# Editing a nanobody against 5-formyltetrahydrofolate cyclo-ligase

The starting design was a 126-residue nanobody directed at 5-formyltetrahydrofolate cyclo-ligase from Candidatus Gottesmanbacteria. All structures and binding effects described here were predicted by computation, and none was measured.

Target sequence: MTKNMIRRQMIARRKTISPSEKQRLDQAIHNNLLDRPEWRRAKTICIYVSLLQEVDTRSLISTSLQQQKSIIVPEKRHEETHITDVDLFIVPGIAFDPKGYRLGWGKGYYDRLLTGVKAIKIGLAYSFQIVPRLPHKKYDIPMDIVITEAGIVIPAEEPGSSQDKTWIPDQVRNDKKTT

Starting nanobody: EVQLVESGGGLVQPGGSLRLSCAASGRTSDINAMAWFRQAPGQEREFVAGILVSYGLTLYADSVRGRFTNSRDNSKNTLYLQMNSLRAEDTAVYYCAATTNPFPAINNGGKGFDYWGQGTLVTVSS

In silico complex, binder last:
């Protein structure tokens, strides 16, 4: 499947999500992210401002401020300027694969932004946006973690890794409904 | 150089409203973000509301969401904060801040904001 076919399929799939279902999926993704040690440890987070059909980040931005974190929002008109002193990048995409590769809109913005970045890179996606394999180039930057409502993808390391390409089951439960 | 001047502070009853203004002058075309911060006596400075200029995106602290509205008039280089349903805990000195940093950092301490006004006092008292 070509990159453009995947983009069109994912765009069409995202349009079928009702507002109430989107809110439920976004909240599940937020809960999975906020439970991560990478999130809890981060002091400075570079985080995208979500478009209508993307995983919501507006409430995450508010939560970040409440948790005394610094927020940097990527600015497209400054895409050639490297962002320094970031502990964690929260990254959007149209699709991701189990190796952490990301499909964007084809302009290469995040590939340029993330070039040389050592900080943790977490992709946020709905589970249907995870595809078995994405075509990628030598210099494409994979995510370190991809978080979905259904589970967390941690890409396997280089050859010799024992970790499969399968989903890590969602073991997060919302056990504290009341206190 | 950017200069910021706040106005509109004062005494108001709980449940009341105030509108703060922040007039920017100087090299205002280079501003990438503007924000309101506040500091009550004995408290650390906290973020209230901000605007990312290129996005037109307004960000709010949870404590003010739904009650405060941040807006910017580009023709006048003025940032406004409409404060409704004021509470005693909103009493503070309110500061306007701006930055020309291409990647503005937004945090409660205001680290990364280069330019600051002198502040305007808001007192919410019966």
């Amino acid at each position: 499947m070509t990159k453009n076919m995947i983009r069109r399929q994912m765009i069409a799939r995202r349009k079928t999500i009702s507002p109430s279902e989107k809110q439920r999926l976004d909240q599940a993704i937020h809960n999975n992210l906020l439970d991560r040690p990478e999130w809890r440890r981060a002091k400075t987070i570079c985080i995208y401002v979500s478009l209508l059909q993307e995983v919501d980040t507006r409430s995450l931005i508010s939560t970040s401020l409440q948790q005394q974190k610094s927020i940097i929002v990527p600015e497209k008109r400054h895409e050639e300027t490297h962002i320094t002193d970031v502990d964690l990048f929260i990254v959007p995409g149209i699709a991701f694969d189990p190796k952490g590769y990301r499909l964007g809109w084809g302009k290469g913005y995040y590939d340029r932004l993330l070039t040389g970045v050592k900080a943790i890179k977490i992709g946020l996606a709905y589970s249907f946006q995870i595809v078995p394999r994405l075509p990628h180039k030598k210099y494409d930057i994979p995510m370190d973690i991809v978080i979905t409502e259904a589970g967390i993808v941690i890409p396997a390391e280089e050859p010799g890794s024992s970790q499969d390409k399968t989903w890590i089951p969602d073991q997060v439960r919302n056990d504290k409904k009341t206190t | 150089e950017v200069q910021l001047v706040e106005s509109g502070g004062g005494l108001v009853q709980p449940g009341g409203s105030l509108r703060l203004s922040c007039a920017a002058s100087g090299r205002t075309s280079d501003i990438n973000a503007m924000a309101w911060f506040r500091q009550a006596p004995g408290q650390e400075r906290e973020f209230v509301a901000g605007i990312l200029v290129s996005y037109g995106l307004t960000l709010y602290a949870d404590s003010v969401r739904g009650r405060f509205t941040n807006s910017r008039d580009n023709s006048k280089n003025t940032l406004y904060l409409q404060m409704n349903s004021l509470r005693a805990e909103d009493t503070a000195v309110y500061y306007c801040a701006a930055t020309t940093n291409p990647f503005p950092a937004i945090n409660n301490g205001g680290k990364g904001f280069d330019y600051w006004g002198q502040g305007t006092l808001v007192t919410v008292s019966s």

Residues are numbered sequentially along each chain, not by an antibody scheme.

The nanobody sat across a target helix and the neighbouring strand and loops. From CDR3, Phe103 lay among target Ile72, Pro74, Glu75, His78, Thr81 and Ile83, while Ile106 paired its backbone with that of target Ile71. From CDR2, Leu52 and Tyr55 rested against target Val73, Leu57 against Val49 and Leu59 against Ile61. The framework met the helix at target Ser62, Leu65 and Gln66, and Asn32 of CDR1 hydrogen-bonded to target Arg77.

Each mutant was made from the best design so far, called the parent sequence, and compared with it.

## 1. L57E

L57E left the predicted likelihood of binding about the same. In CDR2, Leu57 had rested against target Val49, whereas glutamate formed a salt bridge with target Arg58. The charge pair may have made up for the lost hydrophobic contact. The edit was not carried forward.

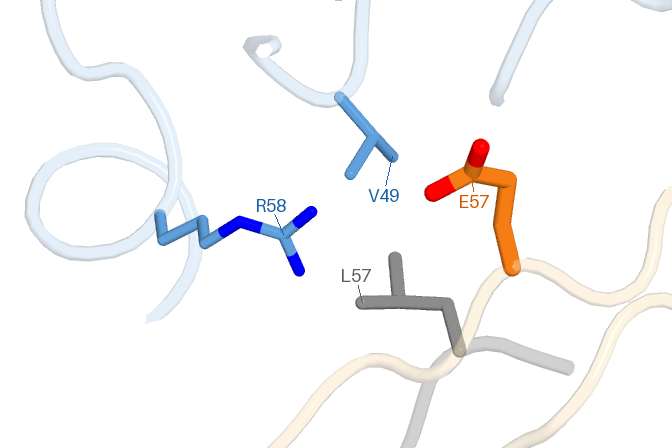
L57E is shown with target Val49 and Arg58, with the old side chain gray, the new one orange and target residues blue. Here and below, any dashes link polar atoms that lie close in one sampled model; the text counts only contacts that most of the models share.

## 2. S54T + N108S

The predicted effect of S54T + N108S was negative. In CDR2, Thr54 kept serine's hydrogen bond to target Glu75 and pressed against that residue too. In CDR3, Ser108 still bonded to target Gln68 but lacked asparagine's bond to the backbone of target Leu65. Serine's shorter reach is a plausible cause, although the two edits cannot be separated. Neither was kept.

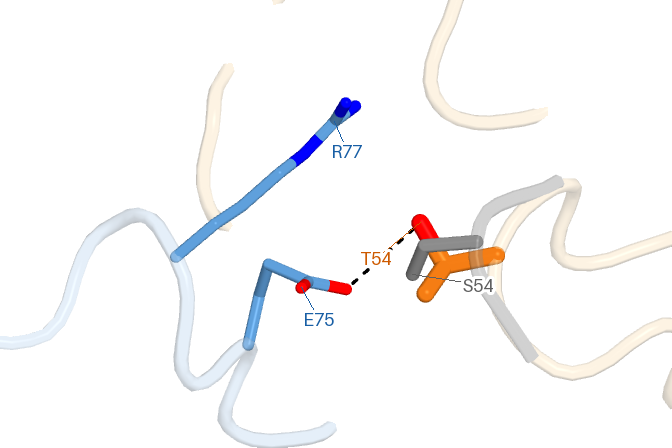
S54T is shown with target Glu75 and Arg77.

## 3. S54R + L59I

With S54R + L59I, the nanobody was less likely to bind, by the model. Arg54 replaced serine's hydrogen bond to target Glu75 with a salt bridge, but it also brought a positive charge close to target Arg77. Ile59, also in CDR2, touched target Ile61 as leucine had. Repulsion may have offset the salt bridge, or isoleucine may have fitted less well. Both edits were dropped.

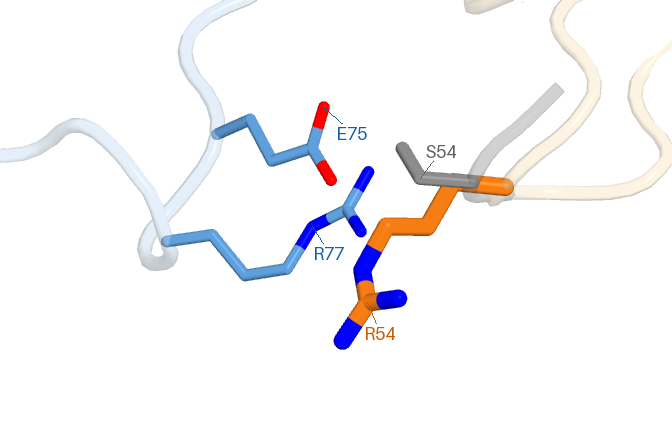
S54R is shown beside target Glu75 and Arg77.

## 4. I106Y

I106Y had a large negative predicted effect. The backbone hydrogen bond between this CDR3 position and target Ile71 disappeared, and the tyrosine only grazed target Leu65 and Ile71. Binder Phe103 also lost contact with target His78, and binder Asn108 lost its bond to the Leu65 backbone. A side chain can govern where its own backbone lies, and the bulky ring probably kept the loop from settling against the target strand. Ile106 stayed.

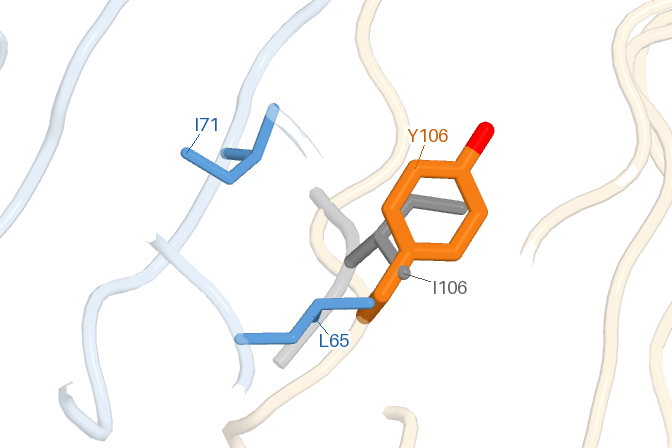
I106Y is shown with target Leu65 and Ile71.

## 5. S54L + I106V

The S54L + I106V mutant was far less likely to bind, by the model. Leucine has no hydroxyl, so position 54 lost its hydrogen bond to target Glu75 and scarcely reached that residue. Val106 lost the backbone pairing with target Ile71 and merely brushed Leu65.

The nanobody shifted on the target, gaining some hydrophobic contacts but losing others, along with the bond from binder Tyr55 to the backbone of target Pro74. Either edit could have caused this, and neither was retained.

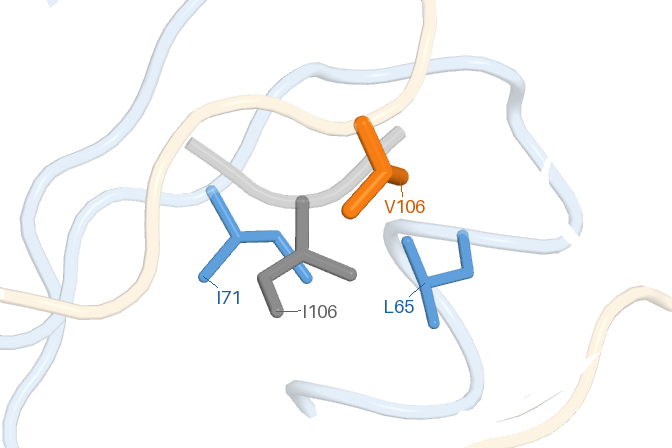
I106V is shown with target Leu65 and Ile71.

## 6. P102N

P102N made binding less likely, by the model. Pro102 in CDR3 had lain against target His78, while asparagine met target Ile72 in a shifted binding position. Neighbouring Phe103 lost target His78 and Thr81, and framework Phe47 lost target Leu65. Proline restricts backbone rotation, so it may have held the loop in a shape that suited this surface. The parent sequence kept it.

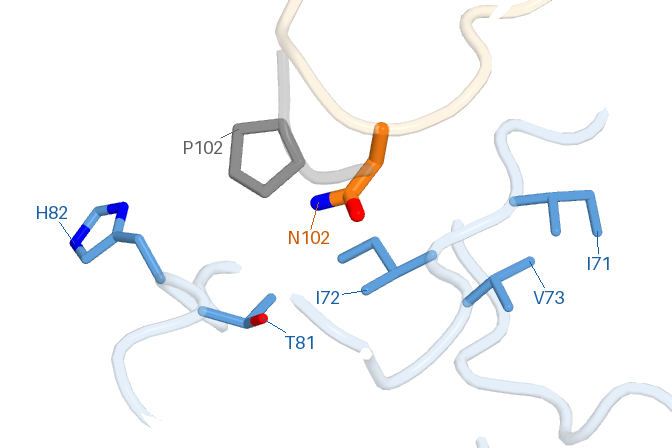
P102N is shown near target Ile71, Ile72, Val73, Thr81 and His82, with the old binder laid onto the new pose.

## 7. L57H + P102F

For L57H + P102F, the predicted effect was strongly negative. The model could not place this mutant on the target with confidence, so there were no reliable new contacts to interpret. The edits replaced the leucine that had touched target Val49 and the proline that had touched target His78, and their shares of the loss are unknown. Both were discarded.

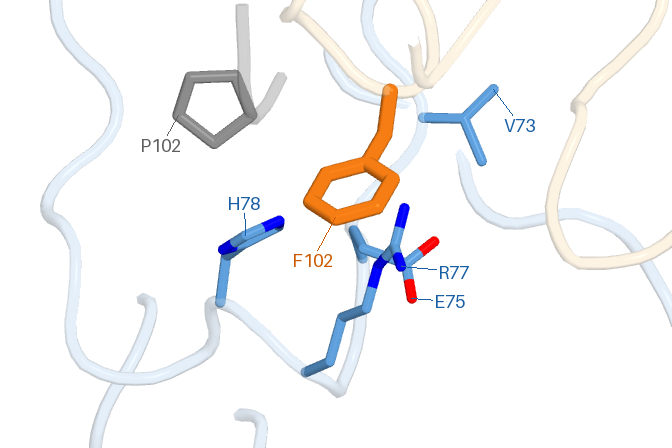
P102F is shown near target Val73, Glu75, Arg77 and His78, with the mutant laid onto the earlier design's pose.

## 8. F103Y

F103Y made no clear difference to predicted binding. Tyrosine kept all of phenylalanine's neighbours in the target pocket around Ile72, Pro74 and Ile83, and it added a hydrogen bond to the backbone of target His78. A hydroxyl must give up water to bond at an interface, which may explain why the addition brought no evident gain. Phe103 remained.

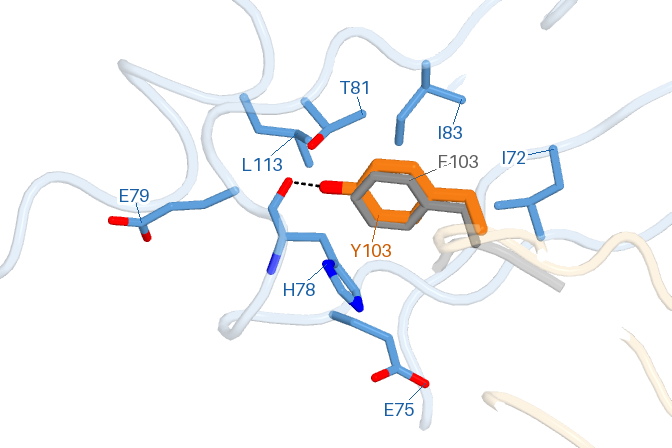
F103Y is shown among target Ile72, Glu75, His78, Glu79, Thr81, Ile83 and Leu113.

## 9. N107F

The model judged N107F less likely to bind. Asn107 in CDR3 had both touched and hydrogen-bonded to target Ser70, and phenylalanine could supply only the touch. Elsewhere, binder Asn108 gained contact with target Gln68, and binder Asn32 lost its bond to target Arg77. The small hydroxyl side chain of Ser70 probably preferred a polar partner, and the edit was set aside.

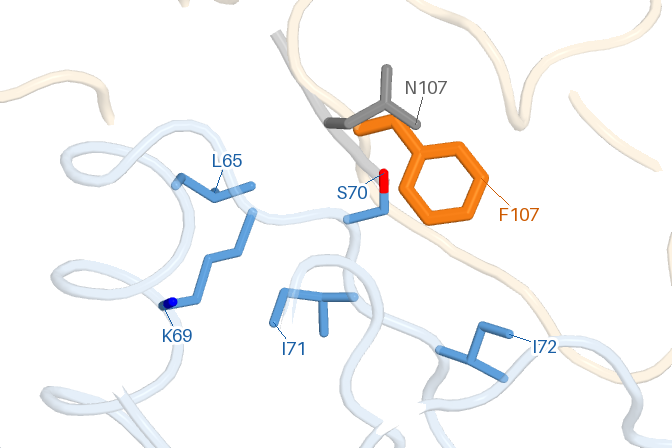
N107F is shown with target Leu65, Lys69, Ser70, Ile71 and Ile72.

## 10. N108Q + K111S

The predicted effect of N108Q + K111S was positive. Gln108 preserved the hydrogen bond to the backbone of target Leu65 and lay against target Gln68, to which asparagine had hydrogen-bonded. Position 111, also in CDR3, had no persistent target contact as lysine or serine. Binder Ala105 newly touched target Ile72.

The longer amide may have let the loop sit more comfortably, but an indirect effect of Ser111 is also possible. This mutant became the parent sequence, carrying both edits forward.

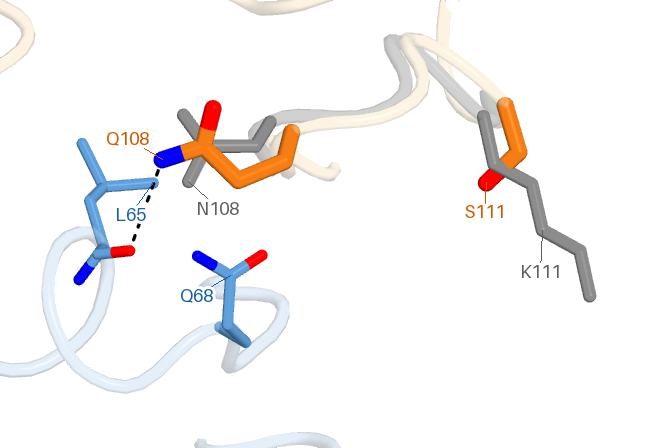
N108Q + K111S is shown with target Leu65 and Gln68.

## 11. L52F

L52F was more likely to bind, by the model. Leu52 in CDR2 had touched target Val73, and phenylalanine covered both Val73 and Ile71. Binder Phe103 also gained contact with target Leu113. The broader ring probably buried more of a hydrophobic patch that leucine had only partly covered. The edit joined the parent sequence.

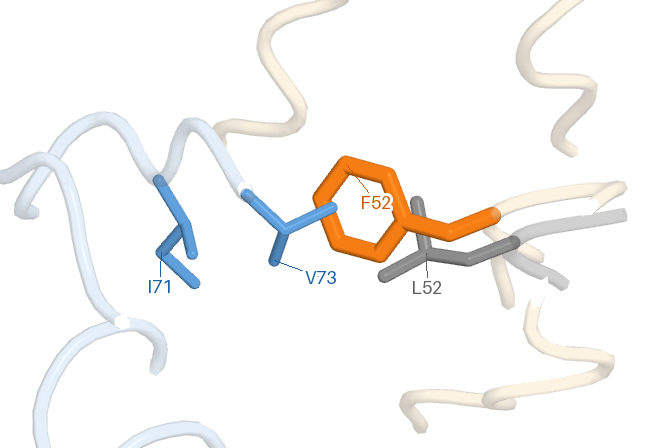
L52F is shown with target Ile71 and Val73.

## 12. L57P

With L57P, the predicted effect was large and negative. In this parent sequence, Leu57 reached target Val49 and Ile61. Proline kept only Val49, and nearby binder Leu59 lost target Leu65. Proline is nonpolar, but its short reach and constrained backbone may have drawn CDR2 away from the helix. Leucine was retained.

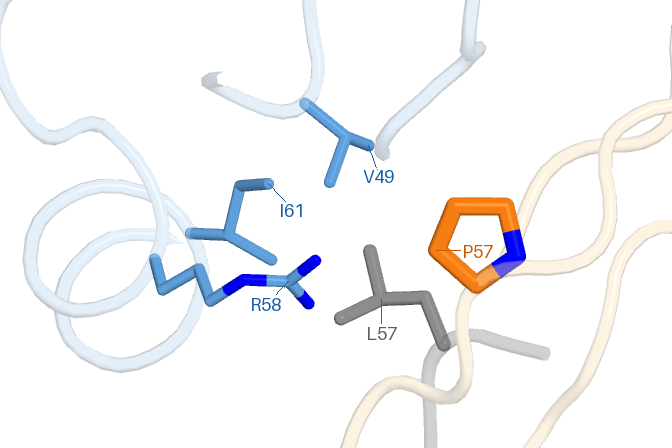
L57P is shown with target Val49, Arg58 and Ile61.

## 13. A105R

A105R raised the likelihood of binding, by the model. Arg105 in CDR3 kept alanine's contact with target Ile72 and added a hydrogen bond to target Ser70. Arginine has a hydrocarbon stem and a polar tip, which seems to have suited this mixed surface. Other contacts appeared too: binder Asn32 with target Glu75, Leu57 with target Arg58, and Leu59 with target Ser62. The mutant became the new parent sequence.

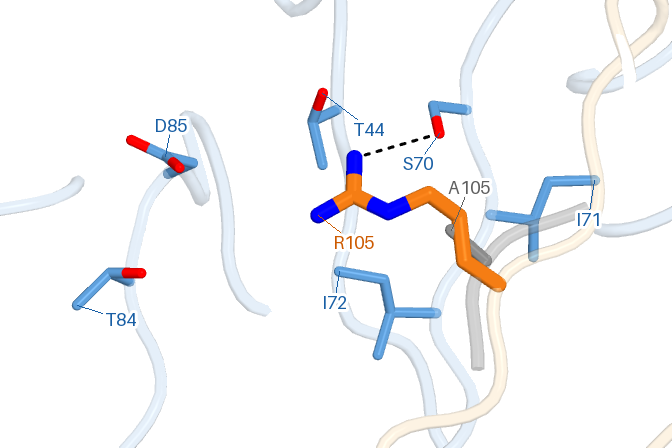
A105R is shown with target Thr44, Ser70, Ile71, Ile72, Thr84 and Asp85.

## 14. N32Y

The predicted effect of N32Y was roughly neutral. In CDR1, tyrosine kept asparagine's contact with target Glu75 but gave up the hydrogen bond to target Arg77. In the framework, the backbone of Tyr60 took over from Asp62 in bonding to target Gln66. The bond from position 32 to Arg77 thus appeared dispensable here, but with no gain the edit was not adopted.

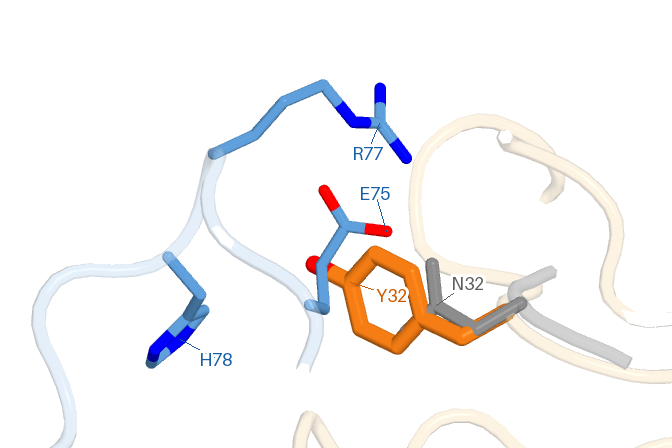
N32Y is shown with target Glu75, Arg77 and His78.

## 15. L59I + Q108V

L59I + Q108V gave a negative predicted effect. Leu59 had spanned Ile61, Ser62 and Leu65 on the target helix, while isoleucine met only Leu65. Val108 still touched target Leu65 and Gln68 but had no amide to bond to the Leu65 backbone.

CDR3 contacts also rearranged: Phe103 and Arg105 gained some, while Pro102 lost target Glu80 and a backbone bond to target Glu75. Both edits reduced contact with the helix, so either could be responsible. Neither was carried forward.

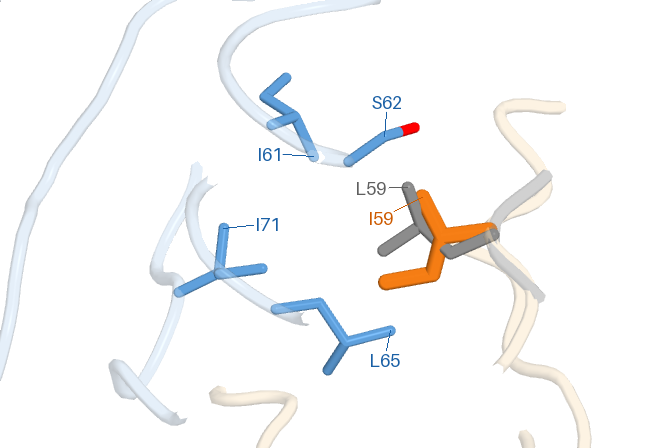
L59I is shown with target Ile61, Ser62, Leu65 and Ile71.

## 16. L57S

By the model, L57S was much less likely to bind. Leu57 now lay against target Val49, Arg58 and Ile61, whereas serine made only faint contact with Val49. Binder Phe52 lost target Ile71, and binder Asn32 lost target Glu75 and Arg77. New hydrogen bonds to target Arg58 and Ser62 from other binder residues did not compensate. Serine was probably too small to fill this space, and leucine stayed.

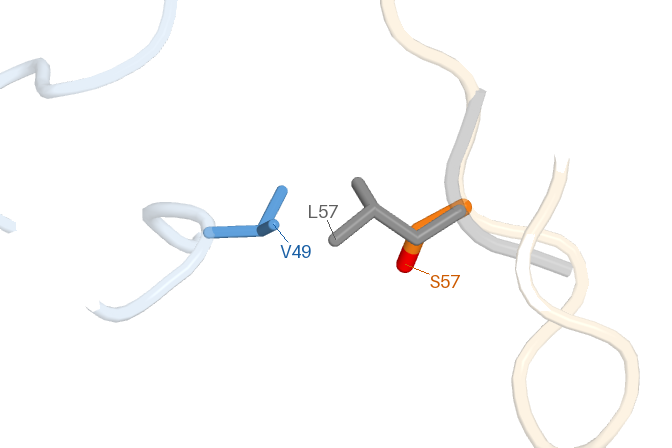
L57S is shown near target Val49, with the old binder laid onto the new pose.

## 17. P104I + G112A

P104I + G112A lowered the predicted likelihood of binding. Ile104 in CDR3 kept the backbone bond to target Val73 but lost proline's snug contact with that residue. Position 112 made no lasting target contact before or after. Binder Ile106 gained target Leu65, but Phe52 lost target Ile71, Leu57 lost target Ile61, and Arg105 lost its bond to target Ser70.

Proline and glycine both have unusual backbone preferences, so either replacement could have reshaped the loop. The parent sequence was unchanged.

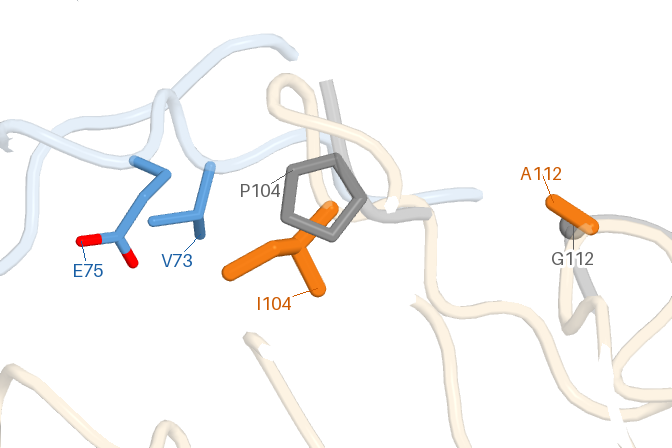
P104I + G112A is shown with target Val73 and Glu75.

## 18. L57S + F113M

The predicted effect of L57S + F113M was strongly negative. Ser57 hydrogen-bonded to target Arg58 but lost leucine's hydrophobic contacts. Position 113 in the binder's CDR3 had no consistent target contact with either side chain. Binder Arg105 gained a bond to target Thr44, while Phe52 lost target Ile71 and Leu59 lost target Ser62 and Leu65.

L57S alone had already caused a large predicted drop from the same parent sequence, so it could account for this result without F113M. Neither edit was kept.

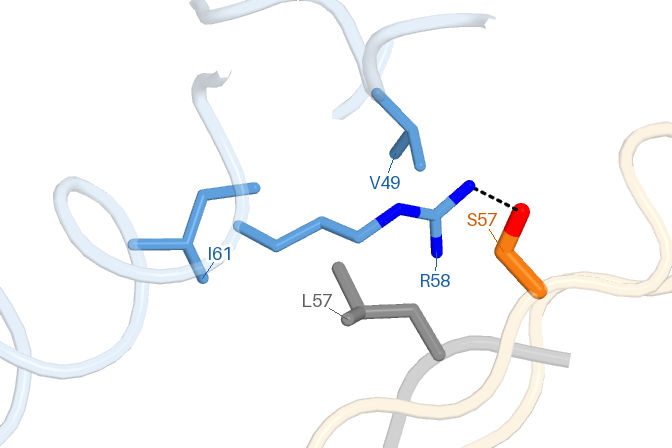
L57S is shown with target Val49, Arg58 and Ile61.

## The final design

The best design was mutant 13, carrying L52F + A105R + N108Q + K111S. By the model, it was far more likely to bind than the starting nanobody, and its interface was predicted with confidence.

Final nanobody: EVQLVESGGGLVQPGGSLRLSCAASGRTSDINAMAWFRQAPGQEREFVAGIFVSYGLTLYADSVRGRFTNSRDNSKNTLYLQMNSLRAEDTAVYYCAATTNPFPRINQGGSGFDYWGQGTLVTVSS

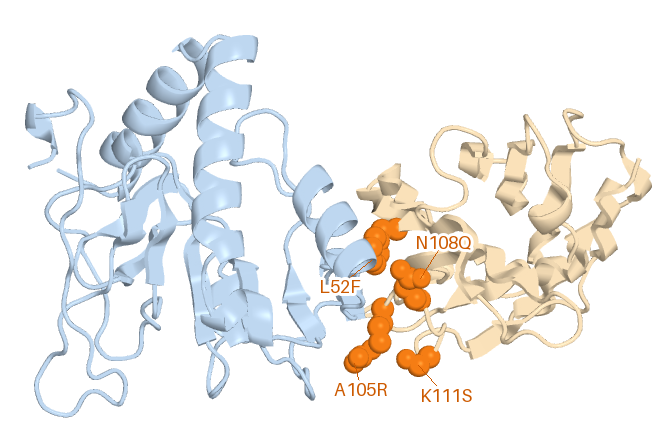
The whole final complex is shown with the target pale blue, the binder pale orange and the side chains that differ from the start as orange spheres.

## What this target wants from a binder

The predictions favored a CDR3 lying closely along the target, with backbone bonds from Pro102 to target Glu75, Pro104 to target Val73 and Ile106 to target Ile71. Every mutant that replaced one of these binder residues fared worse, although only positions 102 and 106 were edited alone. Position 103 accepted either phenylalanine or tyrosine in the pocket around target Ile72, Pro74 and Ile83.

Around target Ser70, the predictions favored polar groups, with arginine preferred to alanine at binder position 105 and asparagine to phenylalanine at 107. At 108, an amide able to reach the backbone of target Leu65 looked preferable, though all the evidence came from paired edits.

In CDR2, they favored phenylalanine at 52, covering target Ile71 and Val73, and leucine at 57, beside target Val49, Arg58 and Ile61. Glutamate paired with Arg58 was tolerated at 57 in the starting design. Ser54 and Leu59 also seemed worth keeping, again on paired edits only.

The predictions argued most strongly against serine or proline at binder position 57 and tyrosine at 106, and more tentatively against a positive charge at 54, next to target Arg77. A new hydrogen bond or salt bridge was not enough by itself: the favored edits extended contact while leaving the CDR3 backbone paired with the target.